Engineer: The target is an efflux RND transporter permease subunit from Gammaproteobacteria, or possibly one domain of it: YQTIAQPTVTIDATYPGASAETVENTVTQIIEQQMNGLDGLRYISSNSAGNGQASIQLNFELGVDPDIAQVLVQNKLQSATALLPEDVQRQGVTVY

The starting design is a 63-residue minibinder: DYQHLYPSATELKRMSAEVLGRDVADDIIAELAAVFRAISDGNREPTDREVRRQIREFFRRLQ

Computed backbone of the complex, before any changes:
């Protein structure tokens, strides 16, 4: 038996020394805006934390290939990365 | 901490077309998505009924 689950792609980024509000405004919201419109994307979940961490979870429609979803996110993230603070770019943005 | 859980612009475009009976321009959908993000709190996924009500309210205000 195979269970088809909704694919989820997670984006993690860190802005060292930033407040939760700074992370929210300069990292999390920016990434969300760039991802918001991807084919098959249903829901977005995010968290901006006072330790400088941003986490964005992208929930795709049932039946979307998980590997394709990750490629779509990775491709879009390449253009989004240039919009992020230099310190965030230096830390790196990871996709799982 | 700032937490959000909201429907994507892709989902909102589909639902808005269903509610209004016509397609909605992408720049308007982007504004609608920003509203849903702003009112979200990350604790609960809004129901389809709640989303459709917010869509109707948003477009009523534009009239």
């Amino acid at each position: 038996y195979q269970t088809i689950a909704q694919p989820t792609v997670t984006i993690d980024a860190t802005y060292p020394g930033a407040s939760a509000e700074t992370v929210e405004n300069t990292v999390t919201q920016i990434i969300e805006q760039q991802m918001n419109g991807l084919d098959g994307l249903r829901y977005i979940s995010s968290n901006s934390a006072g330790n400088g961490q941003a986490s964005i979870q992208l929930n795709f429609e049932l039946g979307v290939d998980p590997d394709i979803a990750q490629v779509l996110v990775q491709n879009k993230l390449q253009s989004a990365t240039a919009l992020l603070p230099e310190d965030v770019q230096r830390q790196g943005v990871t996709v799982y | 901490d700032y937490q959000h859980l909201y429907p994507s612009a892709t989902e909102l475009k589909r639902m808005s077309a269903e509610v209004l009976g016509r397609d909605v321009a992408d720049d308007i959908i982007a504004e609608l998505a920003a509203v849903f993000r702003a009112i979200s709190d990350g604790n609960r996924e809004p129901t389809d009924r709640e989303v459709r009500r917010q869509i109707r309210e948003f477009f009523r205000r534009l009239q």

What site does it cover?

Analyst: The binder's strand pairs with the target strand running from R42 to A49. Nearby on the target are a helix bearing acidic E24 and E32, and a loop from N36 to L41. Every structure and binding outcome here is a computational prediction, not a measurement.

Engineer: Call the best design so far the baseline. Is S8A+T10Y worth pursuing for binding?

Analyst: No, it is predicted to bind far worse. In the baseline, binder S8 hydrogen-bonds to the backbone of target L41 and R42, and binder T10 to that of target G37 and L38. Both substitutions change those side chains, but this design cannot be placed reliably, so the cause stays open.

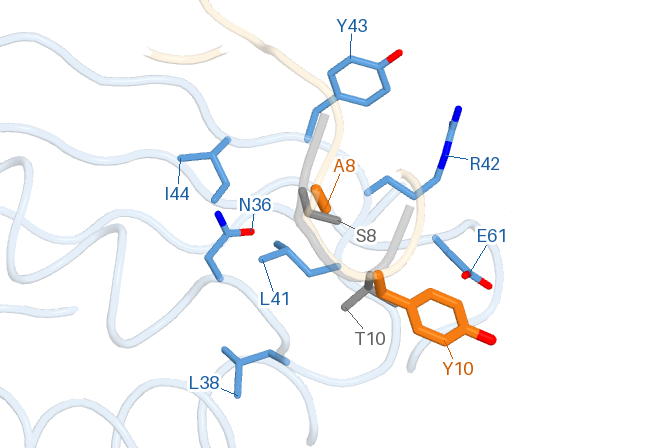
S8A+T10Y laid onto the baseline pose, with old side chains gray, new ones orange and target residues, including L38, L41 and R42, blue. The close-ups each come from a single predicted structure, whose polar contacts are dashed; the text goes by what most predictions agree on, which may be fewer bonds.

Engineer: Does L5N+R37L bring about stronger binding than the baseline's?

Analyst: No, predicted binding weakens. Binder N5, on the strand, trades packing against target Y43 and S45 for a hydrogen bond to S45. On the binder's second helix, R37 forms salt bridges with target E24 and E32 and rests against Q29, whereas leucine only grazes E32. A hydrocarbon probably suits that acidic patch poorly, though either substitution could be responsible.

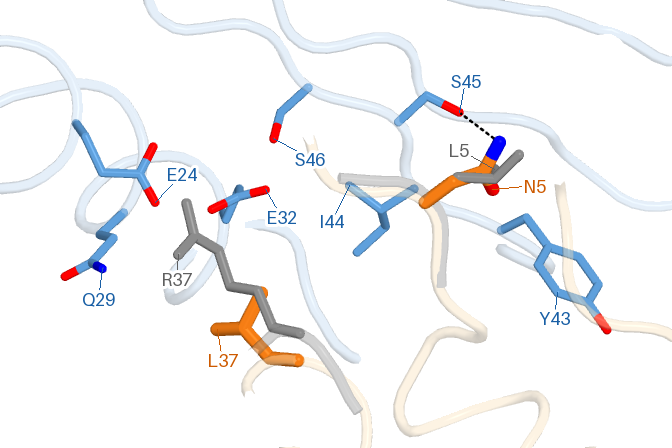
R37L and L5N with target E24, Q29, E32, Y43 and S45.

Engineer: Can you tell me whether A9P+E11S+A33D+E45D damages the interface?

Analyst: Yes, binding is expected to suffer badly, and no dependable arrangement emerges. Proline lacks the backbone NH that binder A9 may offer target N36, and serine cannot reproduce binder E11's salt bridge with target R42. Both are plausible costs, neither isolated.

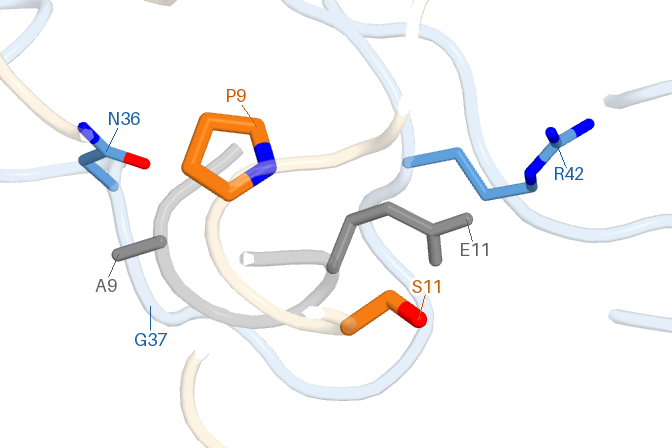
E11S and A9P laid onto the baseline pose beside target N36, G37 and R42.

Engineer: Can Q3M+L5A+Y6V+R37E out-bind the baseline?

Analyst: No, it is predicted to fall far short, with its placement uncertain. Valine cannot make binder Y6's hydrogen bond to target E32, and R37E would bring a negative charge toward target E24 and E32. Repulsion is a reasonable suspect.

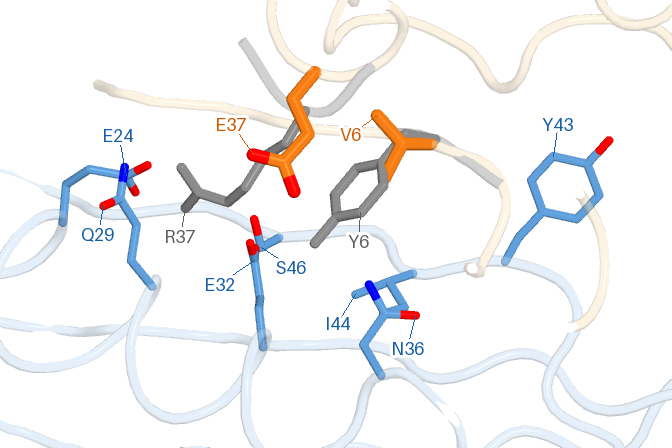
Y6V and R37E with target E24, E32 and I44.

Engineer: Would you expect Q3Y+H4Y+R37D to destabilise the complex?

Analyst: Yes, the modelled complex is severely destabilised. Binder H4 and R37 both engage target E24 in the baseline; one becomes bulkier and the other acidic. That may spoil the fit to the target helix, but there is no trustworthy pose to confirm it.

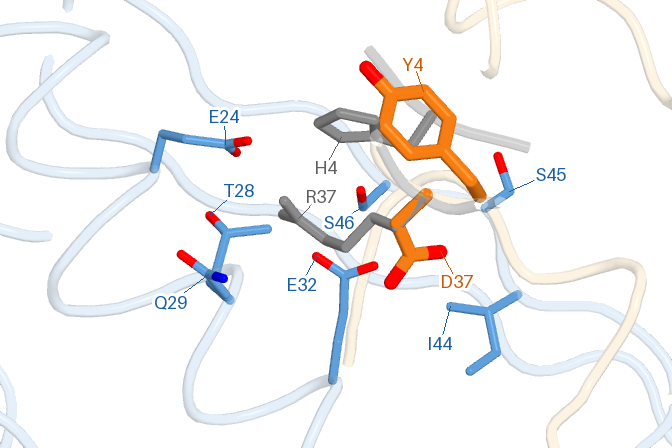
H4Y and R37D laid onto the baseline pose near target E24, T28, E32 and S46.

Engineer: Is M15R+L62R worth pursuing?

Analyst: Not for binding; the prediction is essentially unchanged. These positions, on the binder's first and third helices, make no lasting target contact before or after. Elsewhere, target R42 switches its salt bridge from binder E11 to binder E45. The starting design remains the baseline.

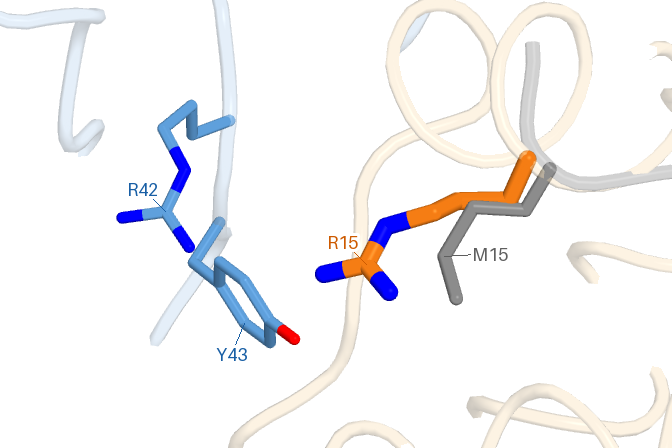
M15R with target R42 and Y43.

Engineer: Does Q3N+Y6R give stronger binding than the baseline?

Analyst: No, computed binding roughly matches it, so neither substitution is kept. Binder N3 retains the hydrogen bond to target N47. Binder R6 forms a salt bridge with target E32, hydrogen-bonds to N36 and still lies against I44. Arginine's long stem and polar tip apparently cover tyrosine's roles.

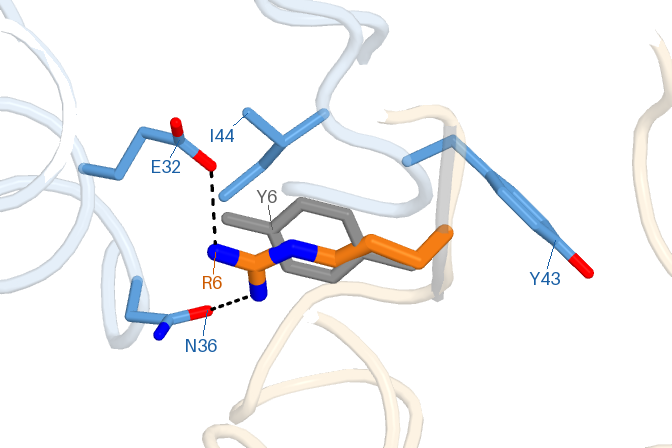
Y6R with target E32, N36 and I44.

Engineer: Does Y2H+L5W+P7T damage the interface?

Analyst: Yes, predicted binding suffers. Binder H2 preserves tyrosine's contacts with target A20, E21, E24 and S48. However, binder W5 no longer packs against target Y43, and binder T7 only brushes the ring that proline rests on. Loosening both holds on that ring may be the cost.

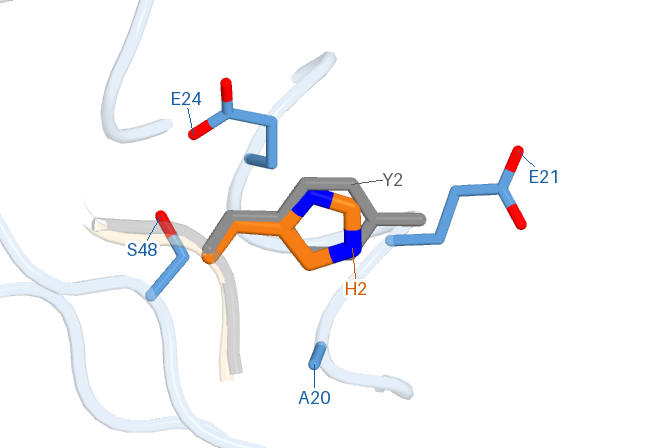
Y2H with target A20, E21, E24 and S48.

Engineer: Can L5I+R37H+E45F out-bind the baseline?

Analyst: No, it about ties in the prediction, and the baseline stands. Binder I5 keeps contact with target S45 but not Y43, while binder F45, in a loop, packs against that tyrosine without glutamate's hydrogen bond. Binder H37 loses the salt bridges yet touches target Q29 and hydrogen-bonds to E32, suggesting that a full positive charge is dispensable.

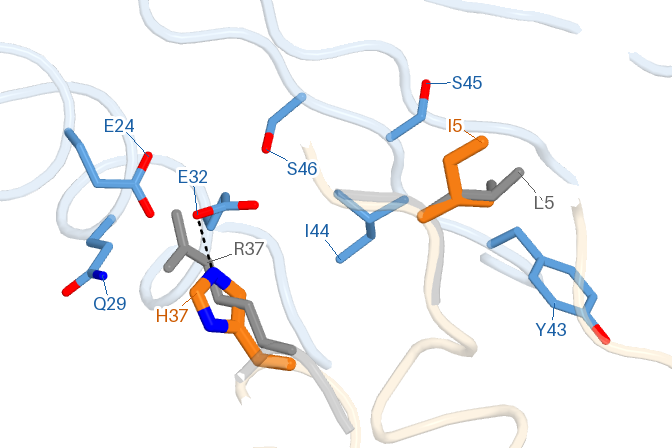
R37H and L5I with target Q29, E32, Y43 and S45.

Engineer: Would you expect D1Q+T10Y+E45Q to destabilise the complex?

Analyst: No, it is predicted to be stabilised, and this design becomes the baseline. Binder Y10, on the first helix, gives up threonine's hydrogen bonds but spreads across target G37 through G40, with a backbone bond to N36. Binder Q1 trades contact with target A49 for a hydrogen bond to N47, and binder Q45 keeps only the packing against target Y43. Broader coverage of the loop may help, but the credit cannot be assigned.

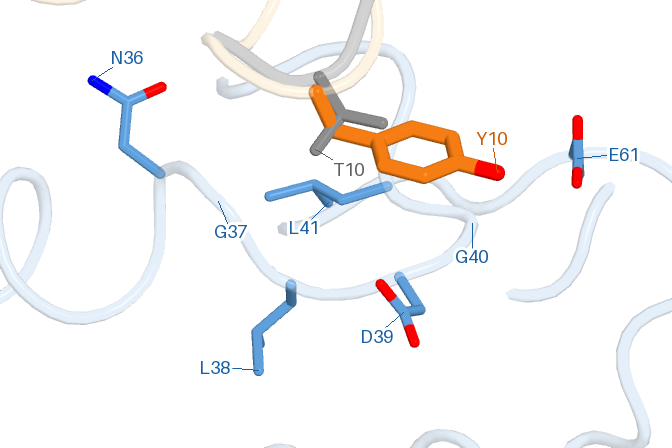
T10Y with target N36, G37, L38, D39 and G40.

Engineer: Is S8A+Y10L worth pursuing for binding?

Analyst: Yes, it is predicted to bind better, and both substitutions carry forward. Binder A8 loses serine's side-chain hydrogen bonds but keeps its backbone bond to target R42, nestling against L41, R42 and I44. Binder L10 merely skims the target loop. These contacts do not readily explain the gain.

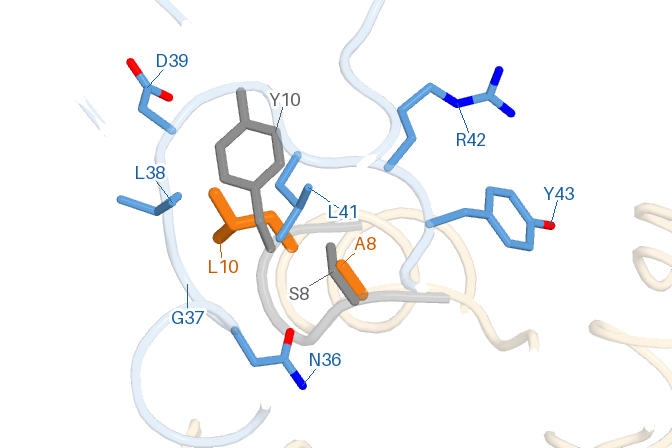
S8A+Y10L with target G37, L38, D39, L41 and R42.

Engineer: Does L5Y+L10Y+A25P+L62R bring about stronger binding?

Analyst: Yes, stronger binding is predicted, making this the baseline. Binder Y5 keeps leucine's packing against target Y43 and S45 and adds a hydrogen bond to N59. Binder Y10 lies against target D39, G40, L41 and E61, hydrogen-bonding to E61. A ring tipped with a hydroxyl seems to suit both partly polar surfaces. Binder P25 and R62 make no persistent contact, though indirect effects are possible.

Binder A8 and Y10 are now together, the same pair that fares so poorly in the starting design, so their effect appears to depend on the surrounding sequence.

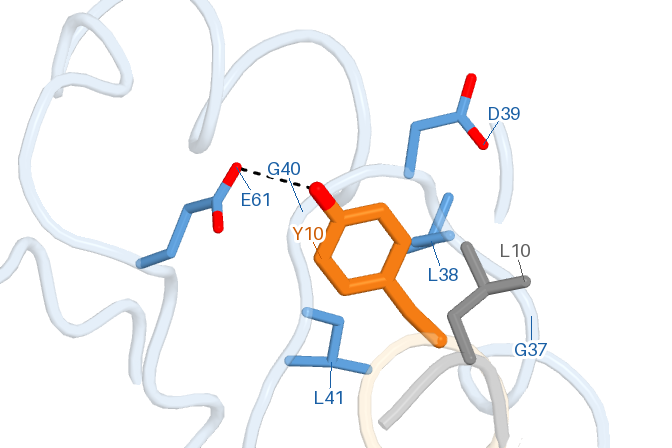
L10Y with target D39, G40, L41 and E61.

Engineer: Can you tell me whether Y6F+A9G damages the interface?

Analyst: Yes, binding is expected to suffer. Binder F6 keeps the ring's packing but has no hydroxyl for target E32. Binder G9 retains backbone bonding to target N36 but loses alanine's packing there, and glycine tends to loosen helices. Either loss could matter.

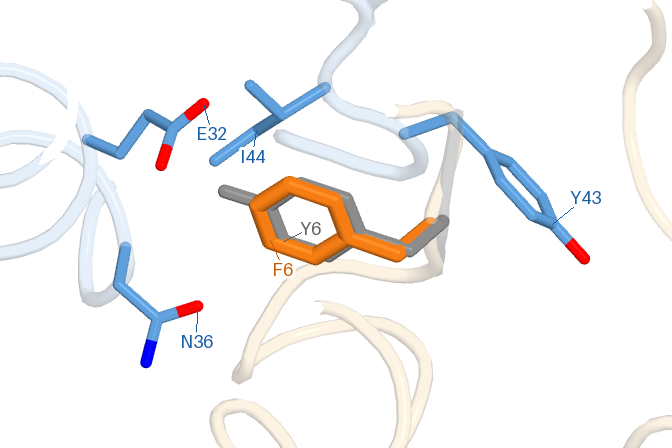
Y6F with target E32, N36 and I44.

Engineer: Can Q1E+E11N+Q45Y+D48N out-bind the baseline?

Analyst: No, its computed binding falls far short. Binder N11 still touches target R42 but loses the salt bridge and the contact with Y43. Binder Y5 also loses its bond to target N59, and binder P7 its packing against target Y43. Contacts at the other substituted positions change little, so the damage may come from lost charge pairing and a shifted strand.

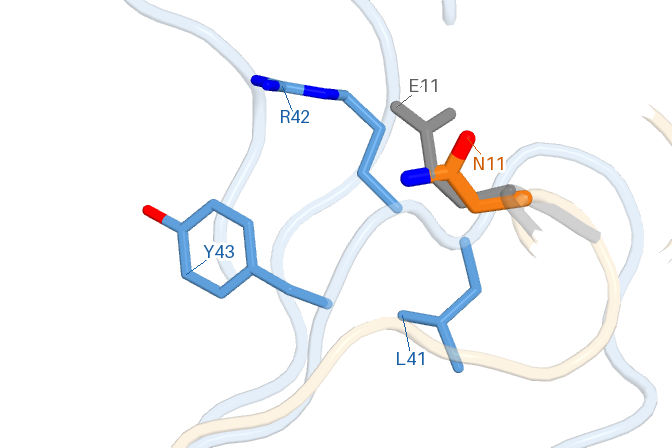
E11N with target L41, R42 and Y43.

Engineer: Would you expect Q3E+Y6N+A9K+R37K to destabilise the complex?

Analyst: Yes, the modelled complex is less stable. Binder N6 keeps only its backbone bond to target I44, probably being too short to reach E32. Binder K37 preserves the salt bridges but leaves target Q29. Binder E3 gains a hydrogen bond to target N47 and binder K9 keeps alanine's contacts, apparently without compensating.

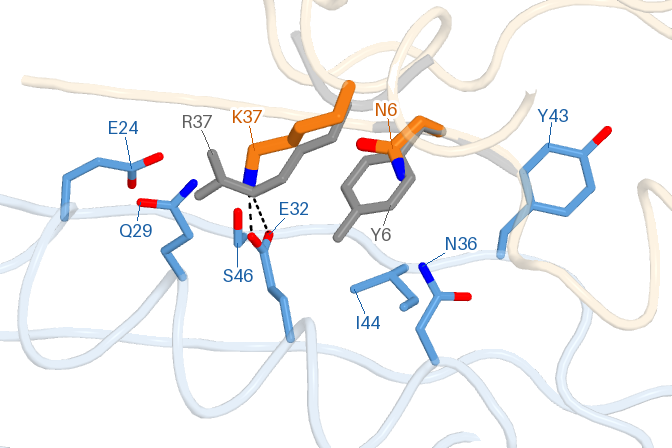
R37K and Y6N with target E24, Q29, E32 and I44.

Engineer: Is Q1M+A8T+Y10S+A33S worth pursuing?

Analyst: No, it is predicted to bind far worse. Binder S10 barely reaches target G37, giving up tyrosine's packing and its bond to target E61. Contacts appear elsewhere: binder M1 meets target N47, binder S33 bonds to target N36, and binder T8 bonds to the backbone of target L41 and R42. Since leucine at binder position 10 does well with little contact, lost packing seems an incomplete explanation; branched threonine may also fit poorly at position 8.

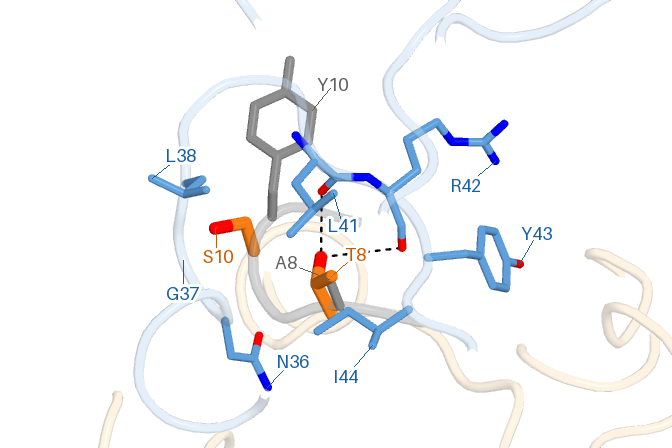
A8T and Y10S with target G37, L41, R42, Y43 and I44.

Engineer: Does R37Q+Q45L give stronger binding than the baseline?

Analyst: No, predicted binding weakens. Binder Q37 hydrogen-bonds to target E32 but has neither the salt bridges nor the Q29 contact. Binder L45 still meets target Y43, while binder Y5 and P46 lose their packing against it, and Y5's bond to target N59 disappears. The disturbance seems to spread beyond the substituted positions.

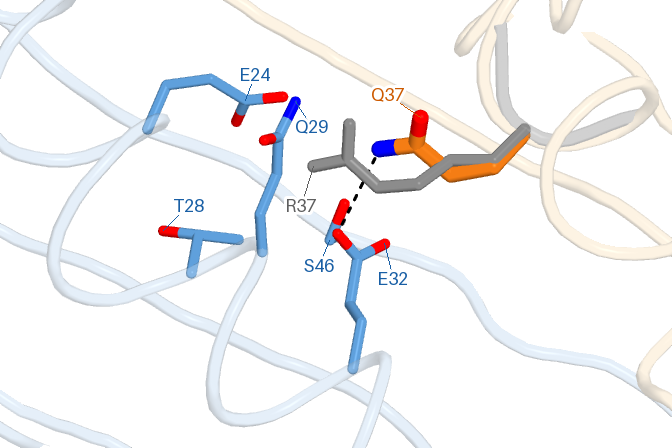
R37Q with target E24, Q29 and E32.

Engineer: Does I28T+Q45P damage the interface?

Analyst: Yes, binding is expected to suffer, though the contacts do not show why. Binder position 28 has no stable target contact either way, and binder P45 still lies against target Y43. Threonine might weaken the binder's second helix, or proline might constrain its loop.

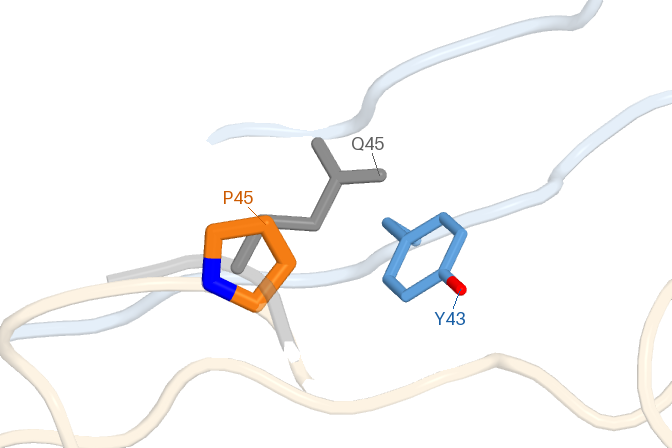
Q45P with target Y43.

Engineer: Which design is best overall?

Analyst: The one carrying D1Q+L5Y+S8A+T10Y+A25P+E45Q+L62R. It has a confidently modelled interface and is predicted to bind far better than the start: QYQHYYPAAYELKRMSAEVLGRDVPDDIIAELAAVFRAISDGNRQPTDREVRRQIREFFRRRQ

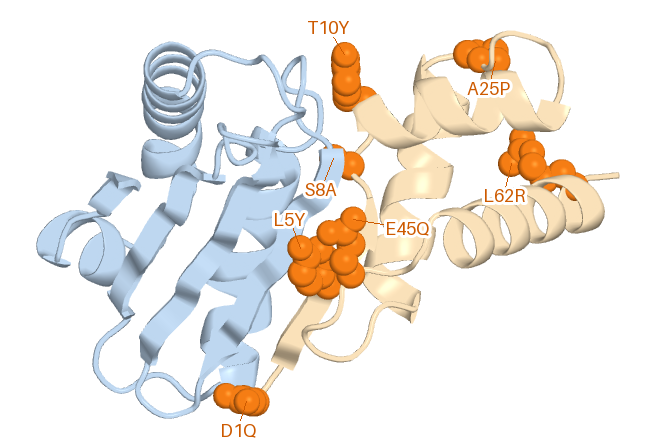
The whole final complex, with the target pale blue, the binder pale orange and side chains that differ from the start as orange spheres.

Engineer: What does this target want from a binder?

Analyst: The predictions favor backbone pairing of binder positions 2, 4, 6 and 8 with target S48, S46, I44 and R42. Facing the acidic target helix, the best design keeps binder Y2 and H4. Position 6 does best with a long hydrogen-bond donor reaching target E32, such as tyrosine or arginine. Binder position 37 does best with arginine or histidine, which engage both target E32 and Q29.

They also favor binder Y5 reaching target N59, a small alanine at position 8, binder A9 against target N36, and binder Y10 over the target loop, depending on context. Acidic binder E11 complements target R42, while binder P7, Q45 and P46 gather around target Y43.

Predicted binding is poorer in designs with an acid at binder position 37, a short or nonpolar side chain at 6, proline or glycine at 9, or no charge at 11. Each of these comes alongside other substitutions, so the case for avoiding them is an inference from combinations.